The starting design is a 64-residue minibinder with three helices, modelled against the tyrosine-protein kinase PtkA from the Terrabacteria group.

Target sequence: MAVALFDLDGTLTDPKEGITRSVQYALSAHGIDVDDLDTLVPYIGPPLRQSFMTLGRLSEADATRAVARYREYFSDTGIFQNRVYPGIPVCLQTLTASGWRLAVATSKPTVFAERILEHFSLRQFFELVAGSELDGSRVHKHEVIAYALDAMSVAPDRASVMIGDREHDVIGAKQVGLTAIGVAWGYGGRSELARAGADRIVEDVAGLAPELESLGNS

Starting design: MRPFRKEEEVEADEYWRELAKRLRALGGRATNADVDRVWDEFVEYVRELAGDAAPALLEAFDQP

Predicted starting complex, target first:
Amino acid sequence: MAVALFDLDGTLTDPKEGITRSVQYALSAHGIDVDDLDTLVPYIGPPLRQSFMTLGRLSEADATRAVARYREYFSDTGIFQNRVYPGIPVCLQTLTASGWRLAVATSKPTVFAERILEHFSLRQFFELVAGSELDGSRVHKHEVIAYALDAMSVAPDRASVMIGDREHDVIGAKQVGLTAIGVAWGYGGRSELARAGADRIVEDVAGLAPELESLGNS
Amino acid sequence: MRPFRKEEEVEADEYWRELAKRLRALGGRATNADVDRVWDEFVEYVRELAGDAAPALLEAFDQP
């Protein structure tokens, strides 16, 4: 039975408001006022401290403080300034009915991923939620993907897919030996996904289940 | 969403909420020294509750 692994941010849910407002809050504490949250979109994905240093031009010490401020806002406010992409529940239901086993493979800490999925009533579709973990063993996307497959007792092969919106989803899938499905509705976009070598790129949520069906027929 | 959890169900998100709670108690004019003190207290809190898992939990702190 084939497995479909999903990224969370930018694939199942749109975290733009929550992440950018949490960044805005943190930067404001350092005297940097950002009115246009769209300018903070590059913070969606990369590690926070690195982004505060490179994008925010903060020192290492100030970046550490900014991460703390980010968490102050995110942990009980920003986490829920989030929304499910239209059509996702129907897509997941269709894939399950077609015999796909579903899991989440995310760089987000497992505990936050679980809370988000429960909040939006999506948790029941997934056999497993694999995020970054507390032992430091799952830092990179390919490690999360490999962990999820092992926990589901599935050997890596191209009958299984990784579905994500960023290059690291595509690269991680290829490193493990899965088919890489890029989704264009998130934050990477078609050009990034193509450069990373996505096997398929799907433009909208409604097209995802048909695309996976065509893979099963080939 | 529930507003709180049973004590025997303490999870990683409780650590993050505790940090947020302590930072909010400082107010909007907290100095760098205030933030550093709260951070150091948070690190000790995580070590006390999570034991050997504390280093990995603190590293997960950096993911958006």
């Amino acid at each position: 039975m084939a497995v479909a692994l999903f990224d969370l941010d930018g694939t199942l849910t749109d975290p733009k408001e929550g992440i950018t407002r949490s960044v805005q809050y943190a930067l404001s504490a350092h005297g940097i006022d950002v009115d246009d949250l769209d300018t903070l979109v590059p913070y969606i994905g990369p590690p926070l401290r690195q982004s505060f240093m490179t994008l925010g031009r903060l020192s290492e010490a100030d970046a550490t403080r900014a991460v703390a401020r980010y968490r102050e806002y995110f942990s009980d406010t920003g986490i829920f300034q989030n929304r499910v992409y239209p059509g996702i529940p129907v897509c997941l239901q269709t894939l399950t009915a077609s015999g796909w086993r579903l899991a989440v493979a995310t760089s987000k800490p497992t505990v936050f991923a679980e809370r988000i999925l429960e909040h939006f009533s999506l948790r029941q579709f997934f056999e497993l939620v694999a995020g970054s973990e507390l032992d430091g063993s799952r830092v990179h996307k390919h490690e999360v993907i490999a962990y999820a497959l092992d926990a589901m007792s599935v050997a890596p092969d191209r009958a299984s897919v990784m579905i994500g919106d960023r290059e690291h989803d595509v690269i991680g899938a290829k490193q493990v030996g899965l088919t890489a499905i890029g989704v264009a509705w998130g934050y990477g976009g078609r050009s990034e996904l193509a450069r990373a070598g996505a096997d398929r790129i799907v433009e909208d949520v409604a097209g995802l289940a048909p695309e996976l069906e065509s893979l099963g027929n080939s | 969403m529930r507003p709180f959890r049973k004590e025997e169900e303490v999870e990683a998100d409780e650590y993050w909420r505790e940090l947020a709670k302590r930072l909010r108690a400082l107010g909007g004019r907290a100095t760098n020294a205030d933030v550093d003190r709260v951070w150091d207290e948070f690190v000790e809190y995580v070590r006390e509750l999570a034991g050997d898992a504390a280093p990995a939990l603190l590293e997960a702190f950096d993911q958006p």

The binder's first helix lies across the target's V111, F112 and R115 and reaches the target helix carrying A68, R71 and E72, where binder R24 forms a salt bridge with target D76. The second helix meets the target's R65. The third passes the target's L134 and P109, and the binder's last residues tuck in beside target G45, L48 and K108, making several backbone hydrogen bonds.

Nothing here was tested at the bench: the structures and all effects on binding are a model's predictions. Each mutant is made from, and compared with, the best design so far, called the baseline. Mutations always refer to binder residues.

What does L23Y+A30E do, given that L23 rests on the target's A68 and E72, while A30, in a loop, only grazes target R69?

Prediction: The mutant is a poorer predicted binder, and the starting design remains the baseline. The model cannot place it reliably, so its contacts are unknown. Tyrosine may be too bulky for the leucine's space, though the glutamate could also be responsible.

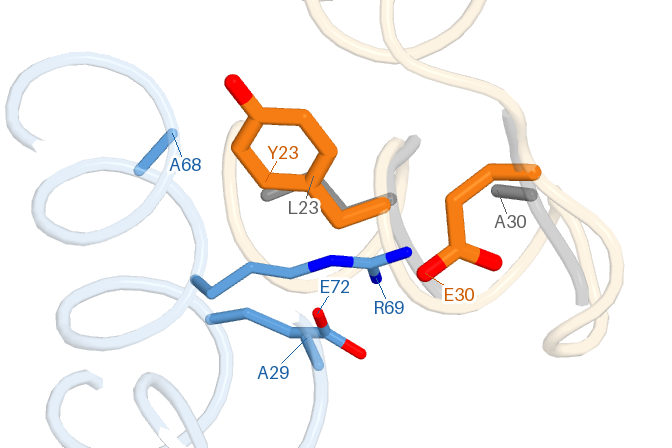
L23Y+A30E laid onto the baseline's pose near target A68, R69 and E72, with old side chains gray, new ones orange and target residues blue. In every panel, a dashed line is a polar contact in that particular model; only those that persist from model to model count as bonds in the text.

R24 hydrogen-bonds to the backbone of target E72 and pairs with target D76. N32 lies against target R65, and the binder's D62 touches target P47 and bonds to the backbones of target L48 and R49. How does R24K+N32D+D62Y fare?

Prediction: It comes out a poorer predicted binder, with no dependable pose. Lysine keeps the charge but has fewer hydrogen-bond donors than arginine, and tyrosine replaces a small acid with a large ring. Either might disturb the fit.

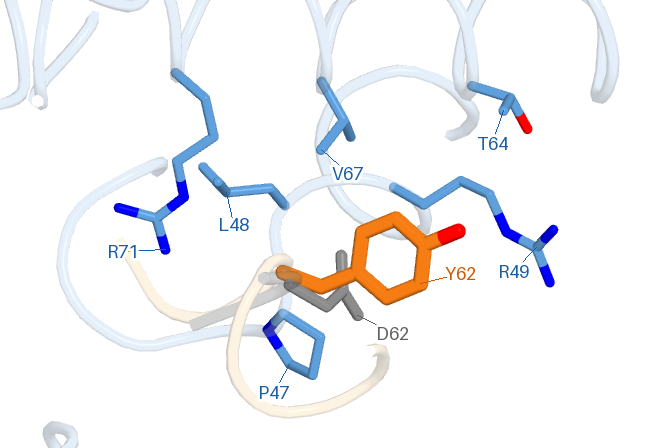
D62Y with target P47, L48, R49 and R71.

A20 sits against the target's E72, and A56 against its L134 and G136. What follows from A20K+A56S?

Prediction: A poorer predicted binder results, and its position on the target is uncertain. Lysine near a glutamate looks attractive, but an alanine in direct contact may mark a spot with little room. Serine also adds polarity beside a leucine.

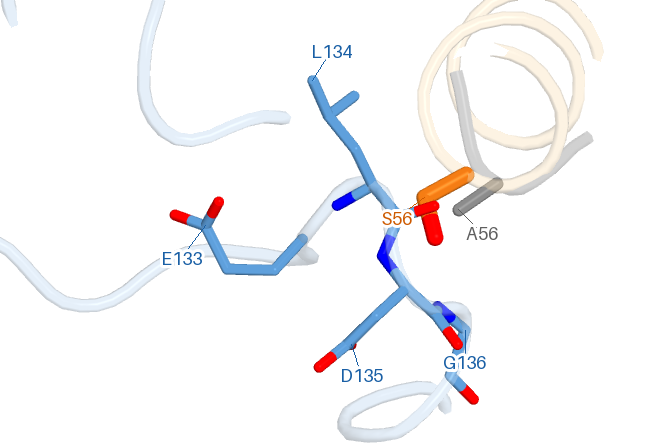
A56S laid onto the baseline's pose, by target L134 and G136.

How does the design respond to A12L+N32E, where A12 touches the target's V111 and N32 its R65?

Prediction: This pair makes a poorer predicted binder that the model cannot dock with confidence. Leucine could in principle add hydrophobic contact and glutamate a salt bridge, but both are longer than the residues they replace and may not fit.

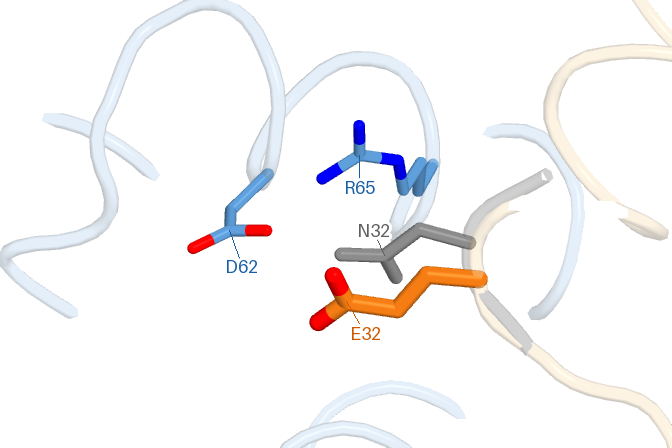
N32E with the target's D62 and R65.

E11 has no lasting contact with the target, while A20 leans on target E72. What is the effect of E11R+A20K?

Prediction: The mutant is a poorer predicted binder, without a trustworthy pose. A20K has now appeared with two different partners and the same result, which casts suspicion on the lysine without isolating it.

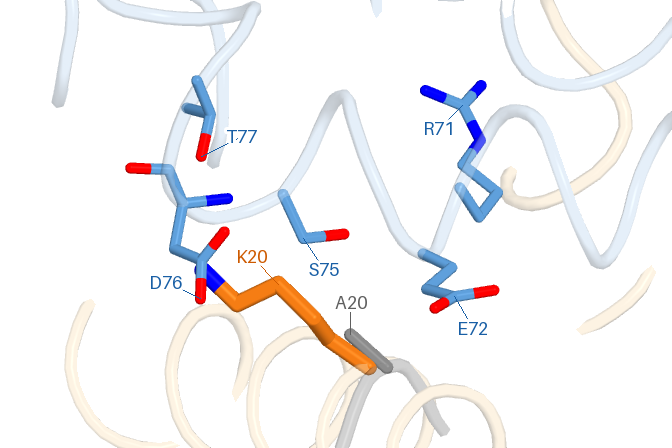
A20K laid onto the baseline's pose, near target E72, S75 and D76.

What about A20N+A30D, which changes the alanine against target E72 and the alanine at the fringe of target R69?

Prediction: Here too the result is a poorer predicted binder with an unresolved placement. Asparagine is shorter than lysine, but both outgrow alanine, so position 20 may need to stay small. Asparagine also favors helices less, and the aspartate's share is unknown.

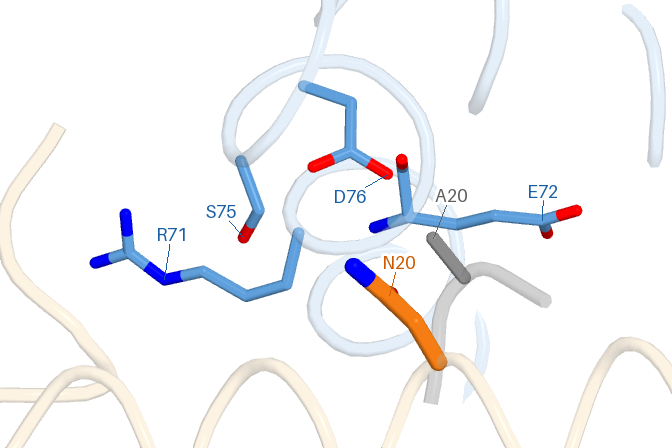
A20N among target R71, E72, S75 and D76.

L23 covers the target's A68 and E72, and the binder's D62 holds on to the target stretch from P47 to R49. Where does L23V+D62G lead?

Prediction: It leads to a poorer predicted binder, for which no reliable pose emerges. Valine has less reach than leucine. Glycine can still make backbone hydrogen bonds, but it has no side chain and may leave the tail too flexible.

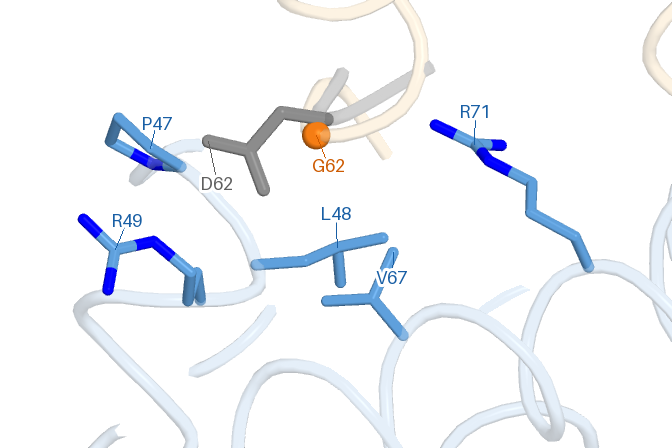
D62G beside target P47, L48 and R49.

What happens with A12L+L23G, which enlarges the residue on target V111 and shrinks the one on target A68 and E72?

Prediction: The model gives a poorer predicted binder and no firm placement. Glycine removes the leucine's packing surface and tends to destabilize a helix. A12L may contribute too, since both mutants carrying it have lost ground.

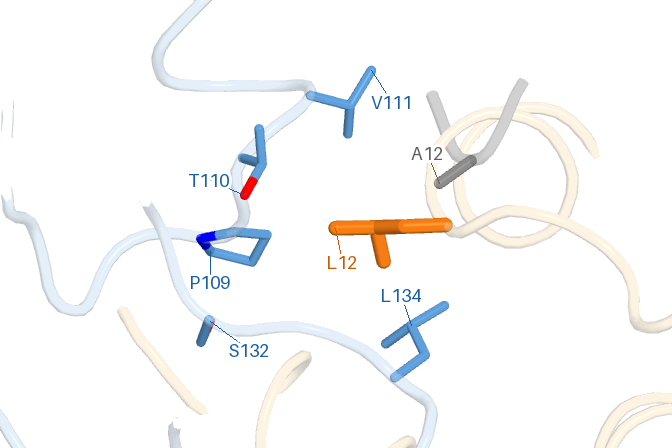
A12L near target P109, T110 and V111.

F61 lies against the target's V67 and R71, and both F61 and Q63 hydrogen-bond to that arginine through their backbones. How does F61V+Q63R compare?

Prediction: This mutant is a better predicted binder and becomes the baseline. Both backbone bonds to R71 survive, and R63 now touches target S107. V61 gives up the ring's packing, and binder L57 loses contact with target L134. The arginine's longer reach is a plausible source of the gain, although neither mutation is tried alone.

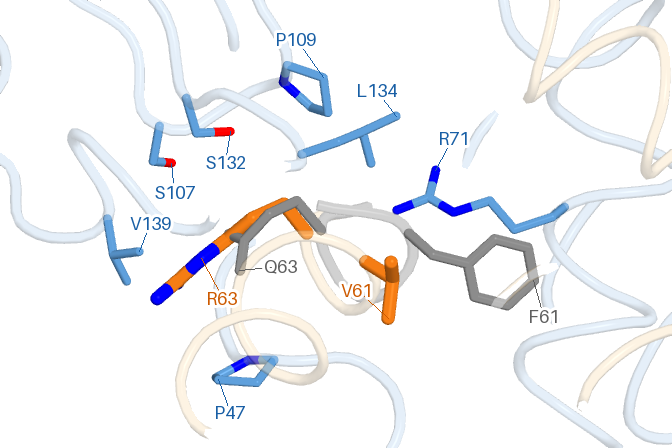
F61V+Q63R with target R71, S107, P109 and L134.

L23 still meets the target's A68 and E72, and D36 forms a salt bridge with its R65. What does L23F+D36G bring?

Prediction: It is a much poorer predicted binder, with no convincing pose, so the F61V+Q63R design is kept. Glycine removes the salt bridge and may loosen the second helix. Larger and smaller replacements for L23 have all accompanied losses, suggesting that leucine fits well, though each came with another mutation.

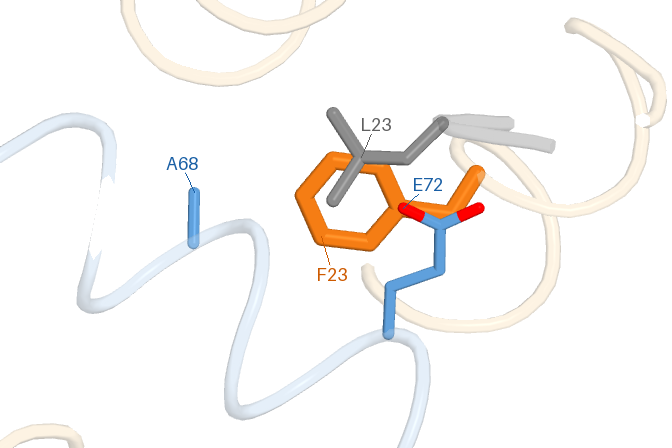
L23F against target A68 and E72.

R17 sits close to the target's R115, another positive charge, and V61 bonds to target R71 through its backbone. How does R17K+V61Y turn out?

Prediction: The mutant is a poorer predicted binder and cannot be placed with assurance. Lysine leaves the like-charge pairing unrelieved, while tyrosine brings a ring tipped with a hydroxyl that may lack a partner. Which matters more is unclear.

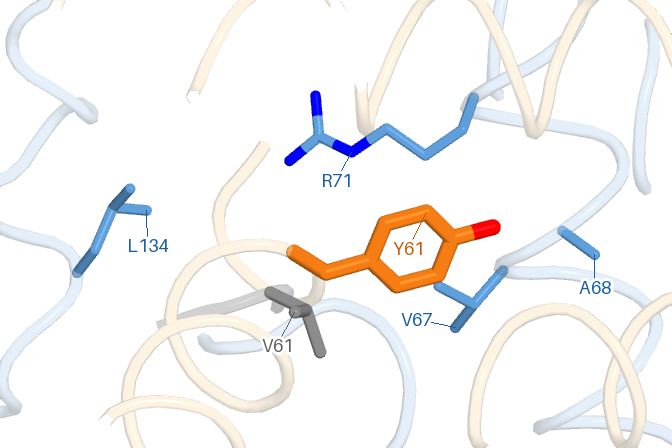
V61Y with target V67, A68, R71 and L134.

In this baseline, the binder's D62 touches target P47, shares a backbone bond with target L48 and forms a salt bridge with target R49. P64 nestles against the target's I19, G45 and L48, and its backbone bonds to target K108. What comes of D62R+P64A?

Prediction: A much poorer predicted binder comes of it, lacking any settled pose. Arginine puts a positive charge where an acid paired with R49, and alanine gives up proline's rigid, nonpolar ring. Together they probably unseat the tail.

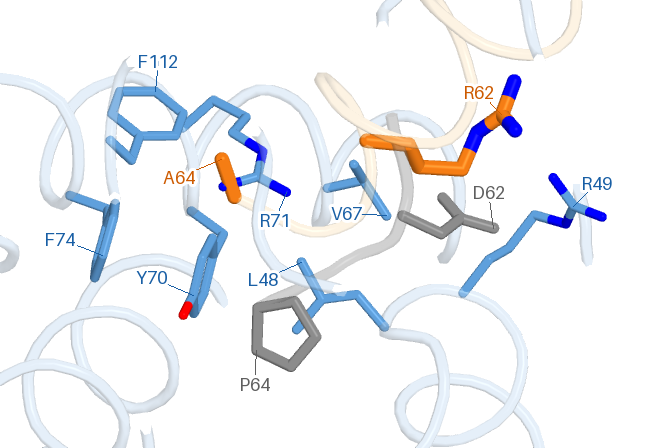
D62R+P64A laid onto the baseline's pose, near target L48, R49, Y70 and R71.

E14 makes no regular target contact, N32 rests on target R65, and V61 has its backbone bond to target R71. What does E14R+N32D+V61F do?

Prediction: It yields a poorer predicted binder whose pose is in doubt. Every mutant with an acid at position 32 has fared worse, despite the neighboring arginine. Perhaps a neutral residue suits the spot because binder D36 already pairs with R65.

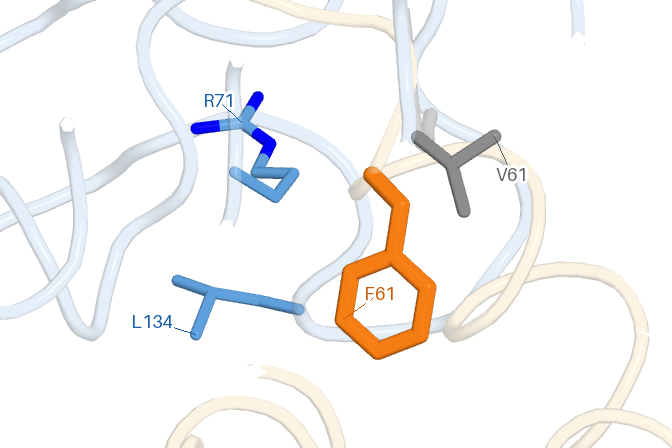
V61F with target R71 and L134.

Neither E14 nor E18 keeps a contact with the target, and V61 bonds through its backbone to target R71. How does E14R+E18K+V61F perform?

Prediction: This is a much better predicted binder, and it becomes the baseline. The pose shifts. F61 keeps the bond to R71 and now lies against target F112. Binder F4 reaches target E133, and binder E9 touches target T110 and bonds to its backbone. Meanwhile binder W16 leaves target F112, L23 leaves target A68, and A56 leaves target G136.

R14 and K18 make no lasting target contacts, so any part they play is probably indirect, through overall charge or the behavior of the first helix. The previous mutant also carried E14R+V61F, so that pair does not guarantee a gain. The difference lies in adding E18K, keeping N32, or both.

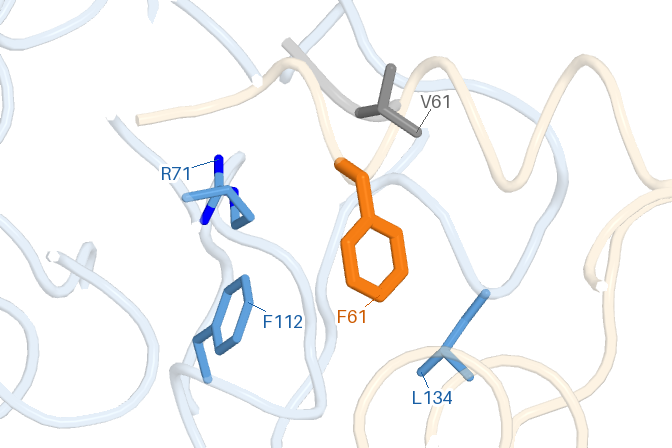
V61F with target R71, F112 and L134.

A30 just brushes the target's R69, and V35 now rests on its R65 and R69. What is the result of A30G+V35I?

Prediction: The mutant is about as good a predicted binder as the baseline, which stays in place. G30 still skims R69, and I35 touches the same arginines as valine did. This edge of the interface appears to tolerate modest nonpolar changes without rewarding them.

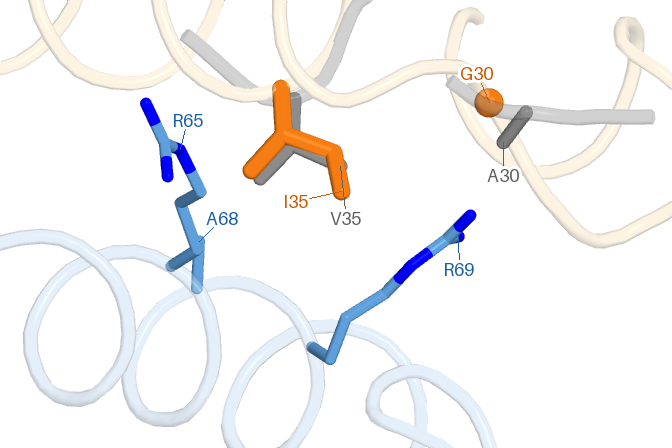
A30G+V35I with target R65, A68 and R69.

V35 lies on the target's R65 and R69, while E59 and A60 only lightly touch its R138 and P109, respectively. How does V35I+E59A+A60K fare?

Prediction: It is a much poorer predicted binder, and the model finds no secure placement. Because V35I was tolerated alongside A30G, the third-helix mutations are the likelier cause. Removing an acid near R138 and adding a long, positive side chain near P109 may disturb more than those light contacts suggest.

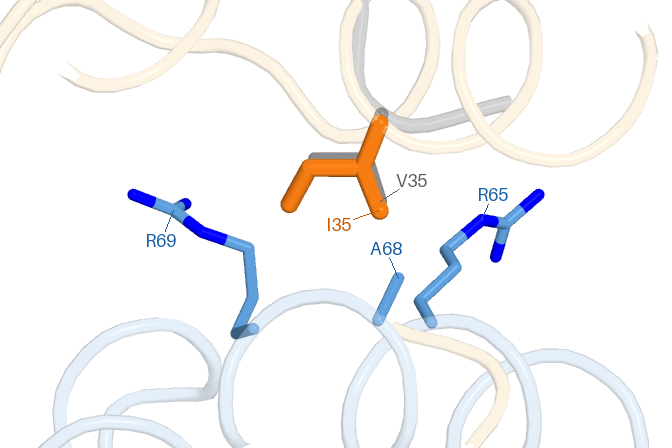
V35I laid onto the baseline's pose, by target R65, A68 and R69.

R17 lies against the target's R115 despite their like charges. R24 packs against and hydrogen-bonds to target E72 and pairs with target D76, while E59 grazes target R138. What does R17F+R24V+E59Q change?

Prediction: The outcome is a much poorer predicted binder. F17 touches target S75 instead of R115, and Q59 brushes target L134. V24 still meets E72 but has neither the hydrogen bonds nor the salt bridge. Binder W16 also loses its contact with E72 and its bonds to target R71 and S75. The loss of this polar network probably outweighs any relief from charge repulsion.

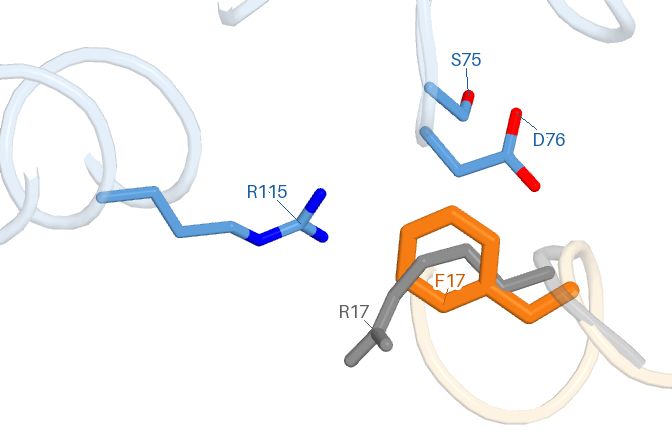
R17F with target S75, D76 and R115.

The best design overall is the starting sequence with E14R+E18K+Q63R, position 61 having returned to phenylalanine. It is a much better predicted binder than the start, and its interface is modelled with confidence.

Final design: MRPFRKEEEVEADRYWRKLAKRLRALGGRATNADVDRVWDEFVEYVRELAGDAAPALLEAFDRP

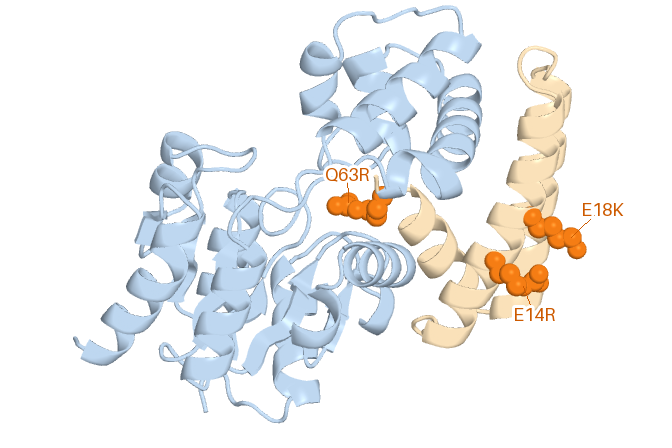
The whole final complex, with the target pale blue, the binder pale orange and side chains that differ from the start as orange spheres.

Since mutations always came in groups, what this target wants is an inference from patterns. On the binder's first helix, the predictions favor charged partners for the target's surface: K6 for E114, D13 for R115 and R24 for D76, with E9 bonding to the backbone of target T110 and V111. They favor W16 against target A68, R71 and E72, small residues at 12 and 20, and leucine at 23. Positive residues at 14 and 18 belong to the best design, though contacts do not explain their role.

On the second helix, the modelled interface has neutral N32 and acidic D36 at target R65, valine or isoleucine at 35, and W39 on target T64, V67 and A68. At the binder's far end, the predictions favor F61 against target F112, an acid at 62 beside target L48 and R49, R63 bonding to target G45 and S107, and P64 against target I19 and L48.

They disfavor glycine at contact positions 23, 36 and 62, stripping the charge from R24, crowding the alanines at 12, 20 and 60, and adding a charge merely because an opposite one lies nearby on the target.